Shaping a helical minibinder to a bacterial GIY-YIG nuclease

A surface that mixes aromatic rings with positive charges asks two things of a binder: nonpolar groups must be covered, and polar groups must find partners to replace the water they lose. The target here, a bacterial GIY-YIG nuclease family protein, presented such a surface, with tyrosines and a leucine among several lysines. All structures were computed, and every verdict of better or poorer came from prediction, not from a binding experiment.

Target sequence: MEEWHLYLVRTRAGALYTGVAKDVDRRLVEHEASKGKGAKYLRSKGPFKLTYQARIGSRALALKVEAGVKRLSKQKKEELVAAKPKREALLKILAIQSSA

Starting binder, 93 residues: PREGEPISPEELARFERRFRRERRAGERLLRFAEREVSPEVAFDLDMQQQELESLLDDIPRSPRARRLRRDLRRFLRDFRRAFRRFLRRLAAQ

Modelled complex:
């Protein structure tokens, strides 16, 4: 069974980047280790700090959650970082149906 | 609230420099994306799009910042369109 996570990381400029991954720790290591890729893009955006993570489930649901979080204003994303809602609370905040 | 706060000339200049830096980074990524269609480039484009969106959120809606916000919105709209085209190319591989 897939175990996808929604995460937020803070970039050097203070932005909150929204992403999804099966292994957030490994993904963060990849963010920090990236050199020369995309014309040195990721190096210019680090260091990255993990500020929020939630276990979601399937890839399809995680992608819906990711899209919902990306649409939030920065202030609303900061509220997520502060409240750290678990899966069900996050889905409710985003108005995403969790029952199958 | 940010909408009610005056923006100082120094603060506006900082946002203008940040926009110029992010615009150049975005333009460079889009040119690179013409040559390489891969999930790694998609990730970089996504990160840059989110950075531009964050910048737009950070800039006060002051009259003094009106032109800056308009230019950023235009660039972001064009960037989003290019990224969607890129994703279609990636899916077609």
């Amino acid at each position: 069974m897939e175990e996808w996570h929604l995460y937020l990381v803070r970039t050097r400029a203070g932005a909150l980047y929204t992403g999804v991954a099966k292994d957030v720790d490994r993904r963060l290591v990849e963010h920090e280790a990236s050199k020369g890729k995309g014309a040195k893009y990721l190096r210019s955006k680090g260091p990255f700090k993990l500020t929020y993570q939630a276990r979601i489930g399937s890839r399809a649901l995680a992608l819906k959650v990711e899209a919902g979080v990306k649409r939030l204003s920065k202030q609303k994303k900061e509220e997520l970082v502060a409240a750290k809602p678990k899966r069900e609370a996050l889905l409710k905040i985003l108005a995403i149906q969790s029952s199958a | 609230p940010r909408e009610g706060e005056p923006i100082s000339p120094e603060e506006l200049a900082r946002f203008e420099r940040r926009f110029r830096r992010e615009r150049r980074a975005g333009e460079r990524l889009l040119r690179f994306a013409e040559r390489e269609v891969s999930p790694e480039v998609a990730f970089d484009l996504d990160m840059q799009q989110q950075e531009l969106e964050s910048l737009l959120d950070d800039i006060p809606r002051s009259p003094r910042a009106r032109r800056l916000r308009r230019d950023l919105r235009r660039f972001l709209r064009d960037f989003r369109r290019a990224f969607r085209r890129f994703l279609r190319r990636l899916a077609a591989q």

The binder met the target mainly through its second helix, with help from its first. Each design was made from the incumbent, the best binder so far, and compared with it. Mutated residues always belong to the binder, and the partners they touch belong to the target.

The first design combined E22N, D46K and Q48M. Glu22 had formed a salt bridge with Lys45, and Gln48 had rested against Tyr41 and hydrogen-bonded to it. Asp46 had hydrogen-bonded to Tyr17 and paired with Lys70, close to the like-charged Glu66. The design was predicted to bind far more weakly. No reliable pose emerged, although a lysine facing Lys70 was a plausible source of trouble.

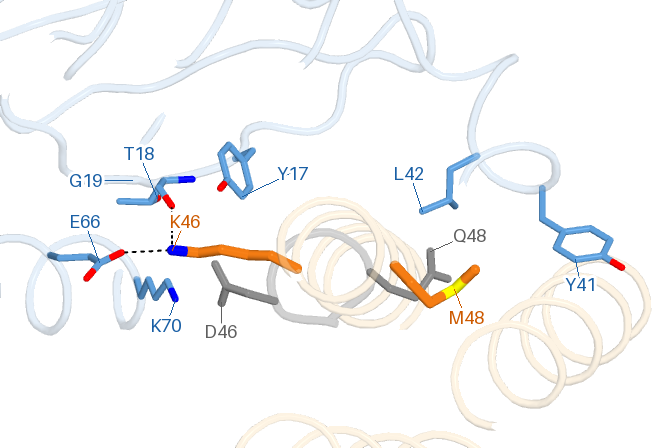
D46K and Q48M near target Tyr17, Tyr41, Glu66 and Lys70, with old side chains gray, new ones orange and target residues blue. The close-ups each come from a single predicted structure, whose polar contacts are dashed; the description keeps to bonds found in a majority of the models.

Q48E changed only the glutamine lying against Tyr41, turning its amide into a carboxylate. This was a better predicted binder and became the incumbent. Glu48 kept the packing and hydrogen bonds with Tyr41 and added a salt bridge to Lys45. Glutamate has nearly the shape of glutamine, which probably let it answer the nearby charge without disturbing the fit.

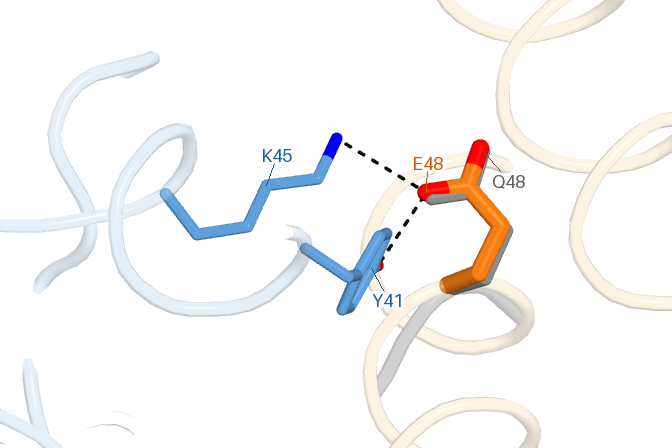
Q48E with target Tyr41 and Lys45.

E48T, Q50W and D57E came next. Glu48 had linked Tyr41 and Lys45, while Gln50 had lain against Tyr17, Thr18 and Lys70 and hydrogen-bonded to the Thr18 backbone. Asp57 had touched Lys74 and hydrogen-bonded to its backbone. The outcome was a much poorer predicted binder, with no dependable placement on the target. Threonine's short reach and tryptophan's bulk were both suspects.

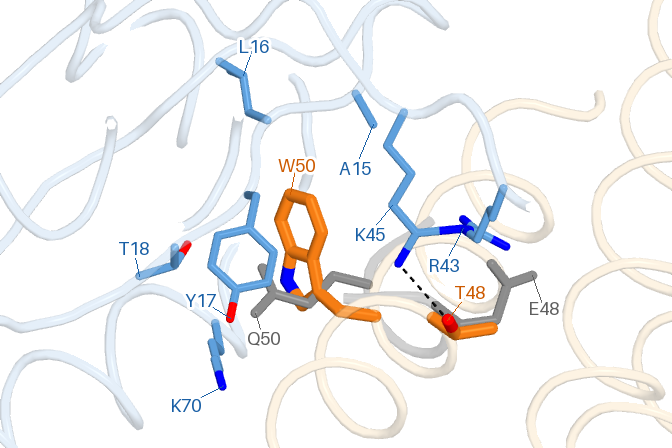
Q50W and E48T near target Tyr17, Thr18, Lys45 and Lys70.

M47V, E48R and D57M altered the same Glu48 and Asp57, along with Met47, which had nestled against the target's Tyr17, Tyr41 and Phe48. This combination was predicted to bind much more weakly, and its pose shifted. Val47 reached only Tyr17, Arg48 had no lasting partner, and Met57 lay against Leu72 and Ser73. Despite new packing elsewhere, the binder's Glu22 lost Lys45 and its Leu29 lost Tyr41. A shortened nonpolar side chain and a reversed charge may both have loosened the fit.

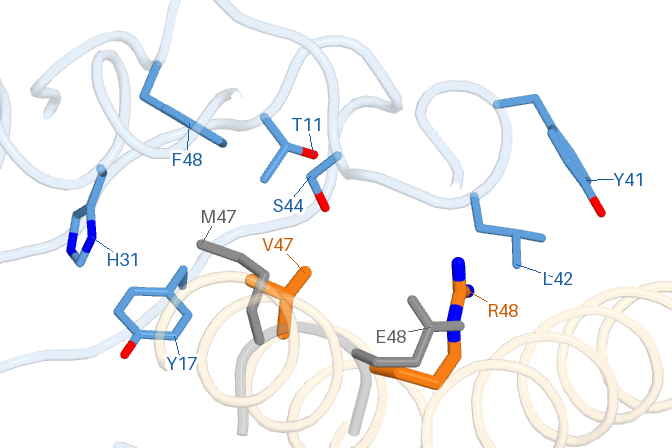
M47V and E48R among target Tyr17, Tyr41, Leu42 and Phe48.

E48D kept the charge of the glutamate touching Tyr41 and Lys45 but removed one methylene. It was expected to bind far more weakly. Asp48 formed salt bridges with Arg43 and Lys45, yet lost the hydrogen bonds and packing with Tyr41, as the binder's Leu29 and Asp44 also lost touch with that ring. Since even neutral glutamine had served better, the length needed to engage Tyr41 seemed to matter more than charge.

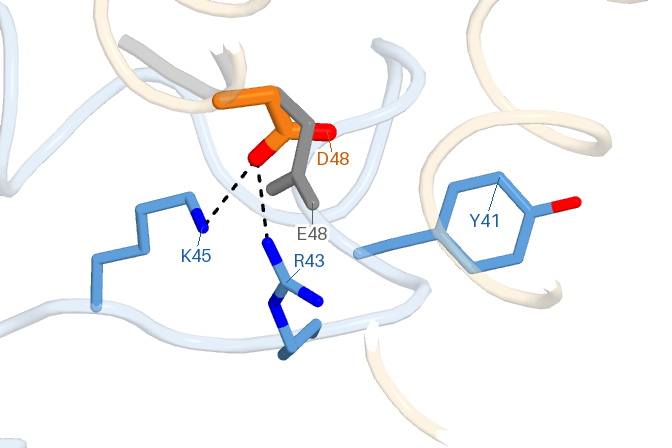
E48D with target Tyr41, Arg43 and Lys45.

Another design joined R18I, M47N and E48R. Arg18 had only grazed Ala13, whereas Met47 and Glu48 had both sat against Tyr41. The result was a poorer predicted binder that docked differently. Ile18 had no stable contact, Asn47 hydrogen-bonded to Tyr7 and His31, and Arg48 lay near the like-charged Arg59. Because these contacts belonged to another pose, they said little about the original one.

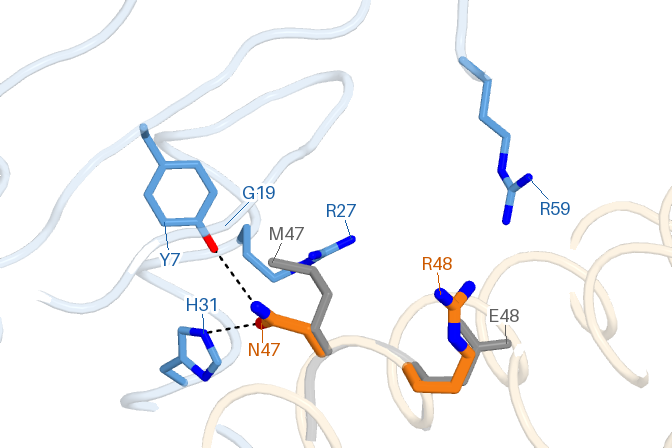
M47N and E48R near target Tyr7, His31 and Arg59, with the old binder laid onto the new pose.

F43L, D46E and Q50E changed three residues around the target's Tyr17. Phe43 had also leaned on His31 and Leu42, Asp46 had paired with Lys70, and Gln50 had bonded to the Thr18 backbone. Together they gave a far poorer predicted binder, whose position remained uncertain. One possible cost lay at position 50, since a charged glutamate cannot donate a hydrogen bond as glutamine does.

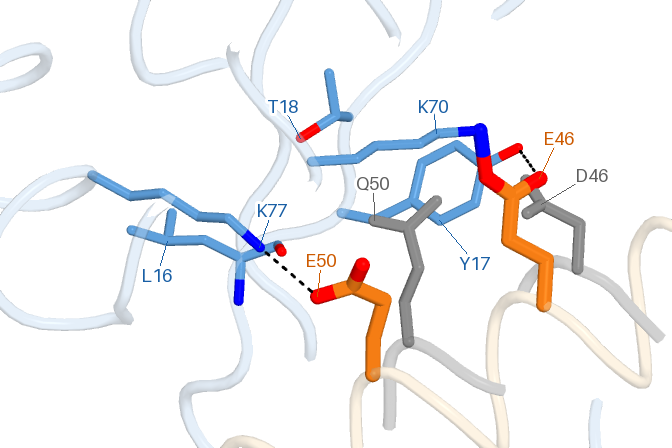
Q50E and D46E near target Tyr17, Thr18 and Lys70.

With E22D, F43H and D58Q, the residues replaced were Glu22, paired with Lys45, Phe43, set against Tyr17, His31 and Leu42, and Asp58, paired with Lys74. The design was predicted to bind much more weakly and could not be placed reliably. A more polar ring and weakened charge pairing could each have contributed.

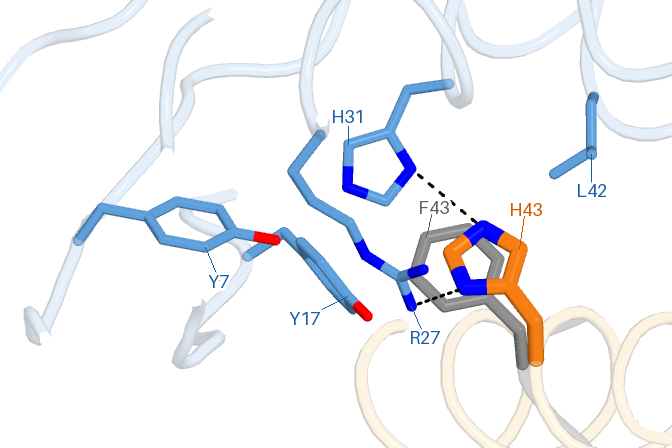
F43H among target Tyr17, Arg27, His31 and Leu42.

A25E, D44L and F83H were then tested together. Ala25 had brushed Tyr41, Asp44 had lain against it, and Phe83, in the third helix, had made no regular target contact. This design was predicted to bind more tightly, and all three mutations passed into the new incumbent. Leu44 covered Gly38, Tyr41 and Leu42, and the binder's Met47 gained contact with Lys45. Glu25 only skimmed Tyr41 and Ser44, and His83 stayed clear of the target. Replacing a carboxylate with leucine on a nonpolar patch was the likeliest explanation, but no design tested that mutation alone.

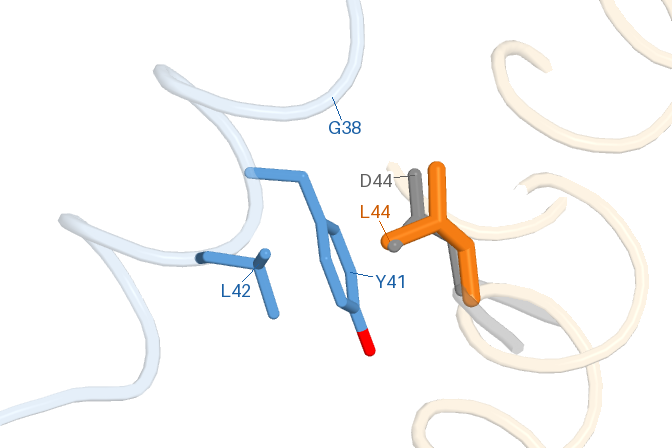
D44L with target Gly38, Tyr41 and Leu42.

E22D, E25I and Q50Y followed. Glu22 had paired with Lys45, Glu25 had been at the fringe of Tyr41 and Ser44, and Gln50 had fitted against Tyr17, Thr18 and Lys70. A much poorer predicted binder resulted, without a trustworthy pose. Tyrosine may have been too large to reproduce the glutamine's bond to the Thr18 backbone.

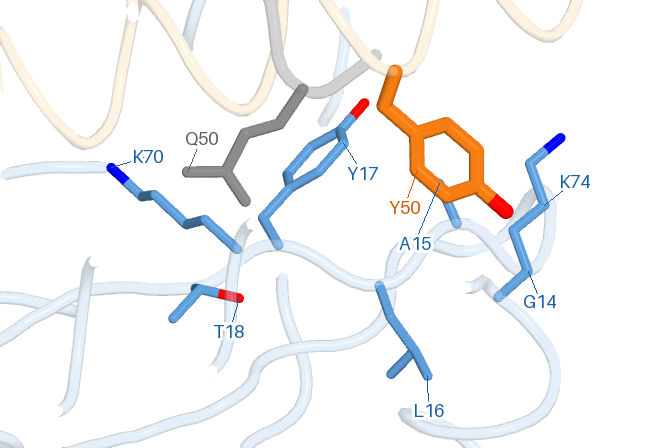
Q50Y near target Tyr17, Thr18 and Lys70.

E11R reversed the charge of a first-helix residue with no persistent target contact. Predicted binding was essentially unchanged, and the incumbent stayed. Arg11 found no partner either, which probably explained the indifference.

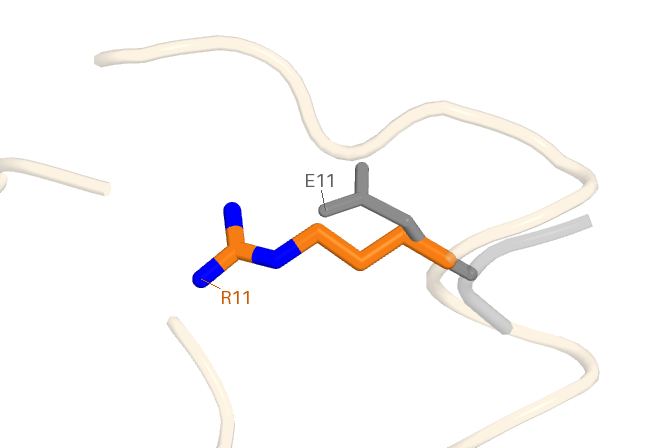
E11R, with no target residue close enough to be drawn.

L29K, L44Y and M47R replaced three nonpolar residues that had all touched Tyr41. Leu44 had also covered Gly38 and Leu42, and Met47 had reached the target's Tyr17, Leu42, Lys45 and Phe48. The design was expected to bind far more weakly, and no convincing complex formed. Bringing positive charges onto a nonpolar patch bordered by Lys45 was probably costly, though the larger ring at position 44 could also have interfered.

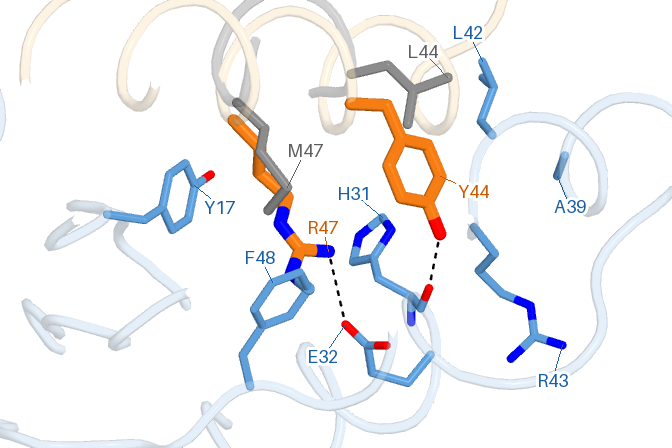
M47R and L44Y near target Tyr17, His31, Leu42 and Phe48.

L44I, Q50Y and D58Y altered the leucine over Gly38, Tyr41 and Leu42, the glutamine bonded to Thr18, and the aspartate paired with Lys74. This was a far poorer predicted binder, again with no secure pose. Q50Y had now appeared with different companions and the same result, which cast suspicion on it without isolating it.

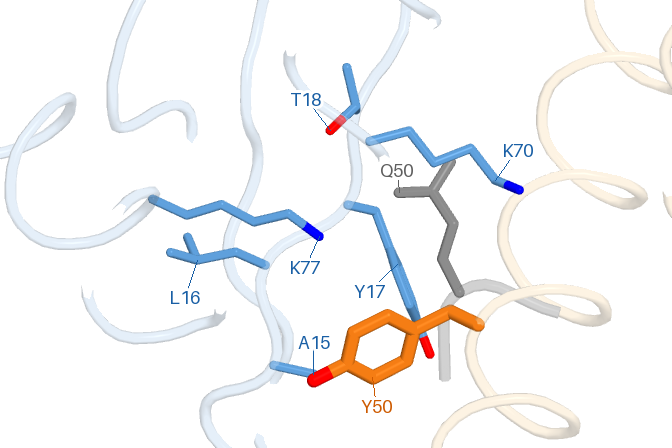
Q50Y beside target Leu16, Tyr17, Thr18 and Lys70.

In the design carrying E25M, E51W and D58Q, Glu25 had lightly touched Tyr41 and Ser44, and Asp58 had paired with Lys74. Glu51 had hydrogen-bonded to Thr11 and rested against both Thr11 and Lys45. The model predicted much weaker binding and settled on no clear pose. Removing three acids near a lysine-rich surface may have hurt, as may the size of tryptophan.

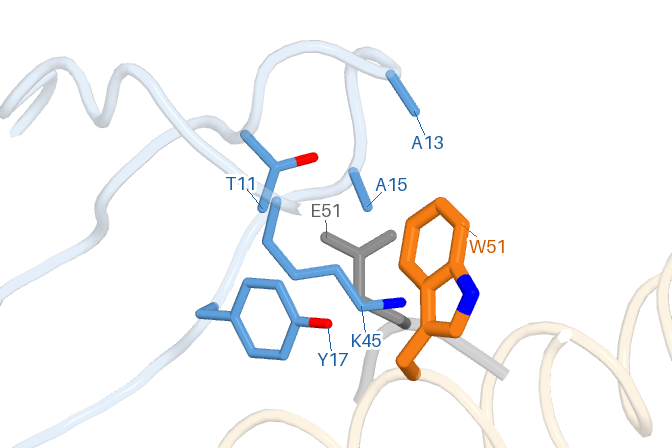
E51W near target Thr11, Tyr17 and Lys45.

F43L, M47L and Q50S revisited the residues gathered on Tyr17. Phe43 had also touched Arg27, His31 and Leu42, Met47 had extended to the target's Tyr41, Leu42, Lys45 and Phe48, and Gln50 had reached Thr18 and Lys70. The combination was predicted to bind far more weakly. Leu43 kept only Tyr17 and His31, Leu47 lost Leu42, and Ser50 merely grazed Ala15 and Tyr17. The shorter side chains apparently left the surface less well covered and the Thr18 backbone without its partner.

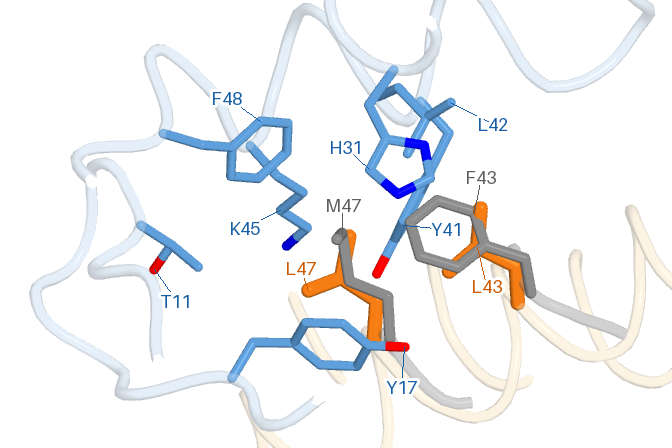
M47L and F43L among target Tyr17, His31, Tyr41, Leu42 and Phe48.

M47Y changed only the methionine lying among the target's Tyr17, Tyr41, Leu42, Lys45 and Phe48. It produced a much poorer predicted binder. Tyr47 kept all those neighbors except Lys45, so the contacts alone hardly explained so large a loss. A rigid ring may have fitted less comfortably than a slender, flexible methionine.

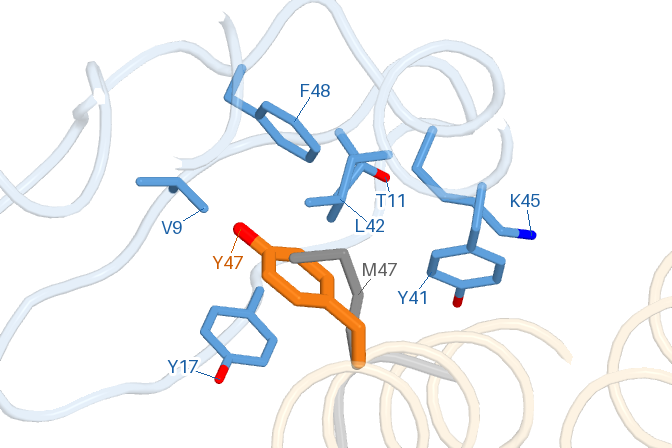
M47Y among target Tyr17, Tyr41, Leu42, Lys45 and Phe48.

The best design overall therefore carried A25E, D44L, Q48E and F83H. It was a far better predicted binder than the start, and its interface was modelled with confidence.

Final binder: PREGEPISPEELARFERRFRRERREGERLLRFAEREVSPEVAFLLDMEQQELESLLDDIPRSPRARRLRRDLRRFLRDFRRAHRRFLRRLAAQ

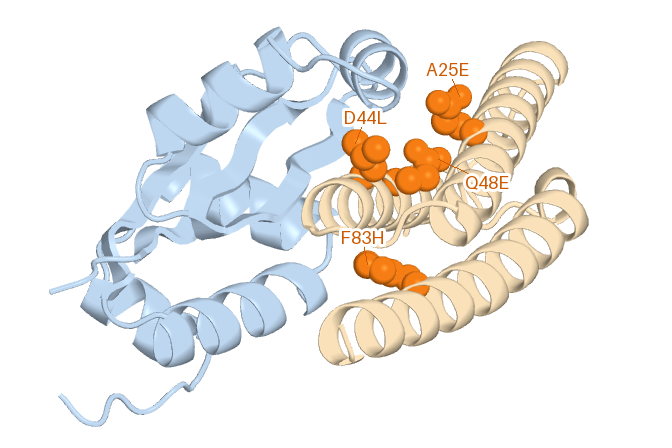
The whole final complex, with the target pale blue, the binder pale orange and side chains that differ from the start as orange spheres.

For this target, the predictions favored a nonpolar core of binder Phe43, Leu44 and Met47 over the target's Tyr17, Tyr41 and Leu42, with binder Leu29 also touching Tyr41. Beside that core they favored glutamate at binder position 48, long enough to engage Tyr41 and charged to meet Lys45. Single mutations gave the firmest guidance: avoid aspartate at 48 and tyrosine at 47.

Around the core, the favored design kept binder Gln50 bonded to the target's Thr18 backbone and binder Glu51 bonded to its Thr11. Acidic side chains faced the target's lysines, with Glu22 at Lys45, Asp46 at Lys70, and Asp57 and Asp58 at Lys74. More tentatively, because the evidence came from combined mutations, the predictions favored keeping those acids and avoiding positive charges near Tyr41 and Lys70, bulky rings at positions 50 and 51, and shorter side chains at 43, 47 and 50.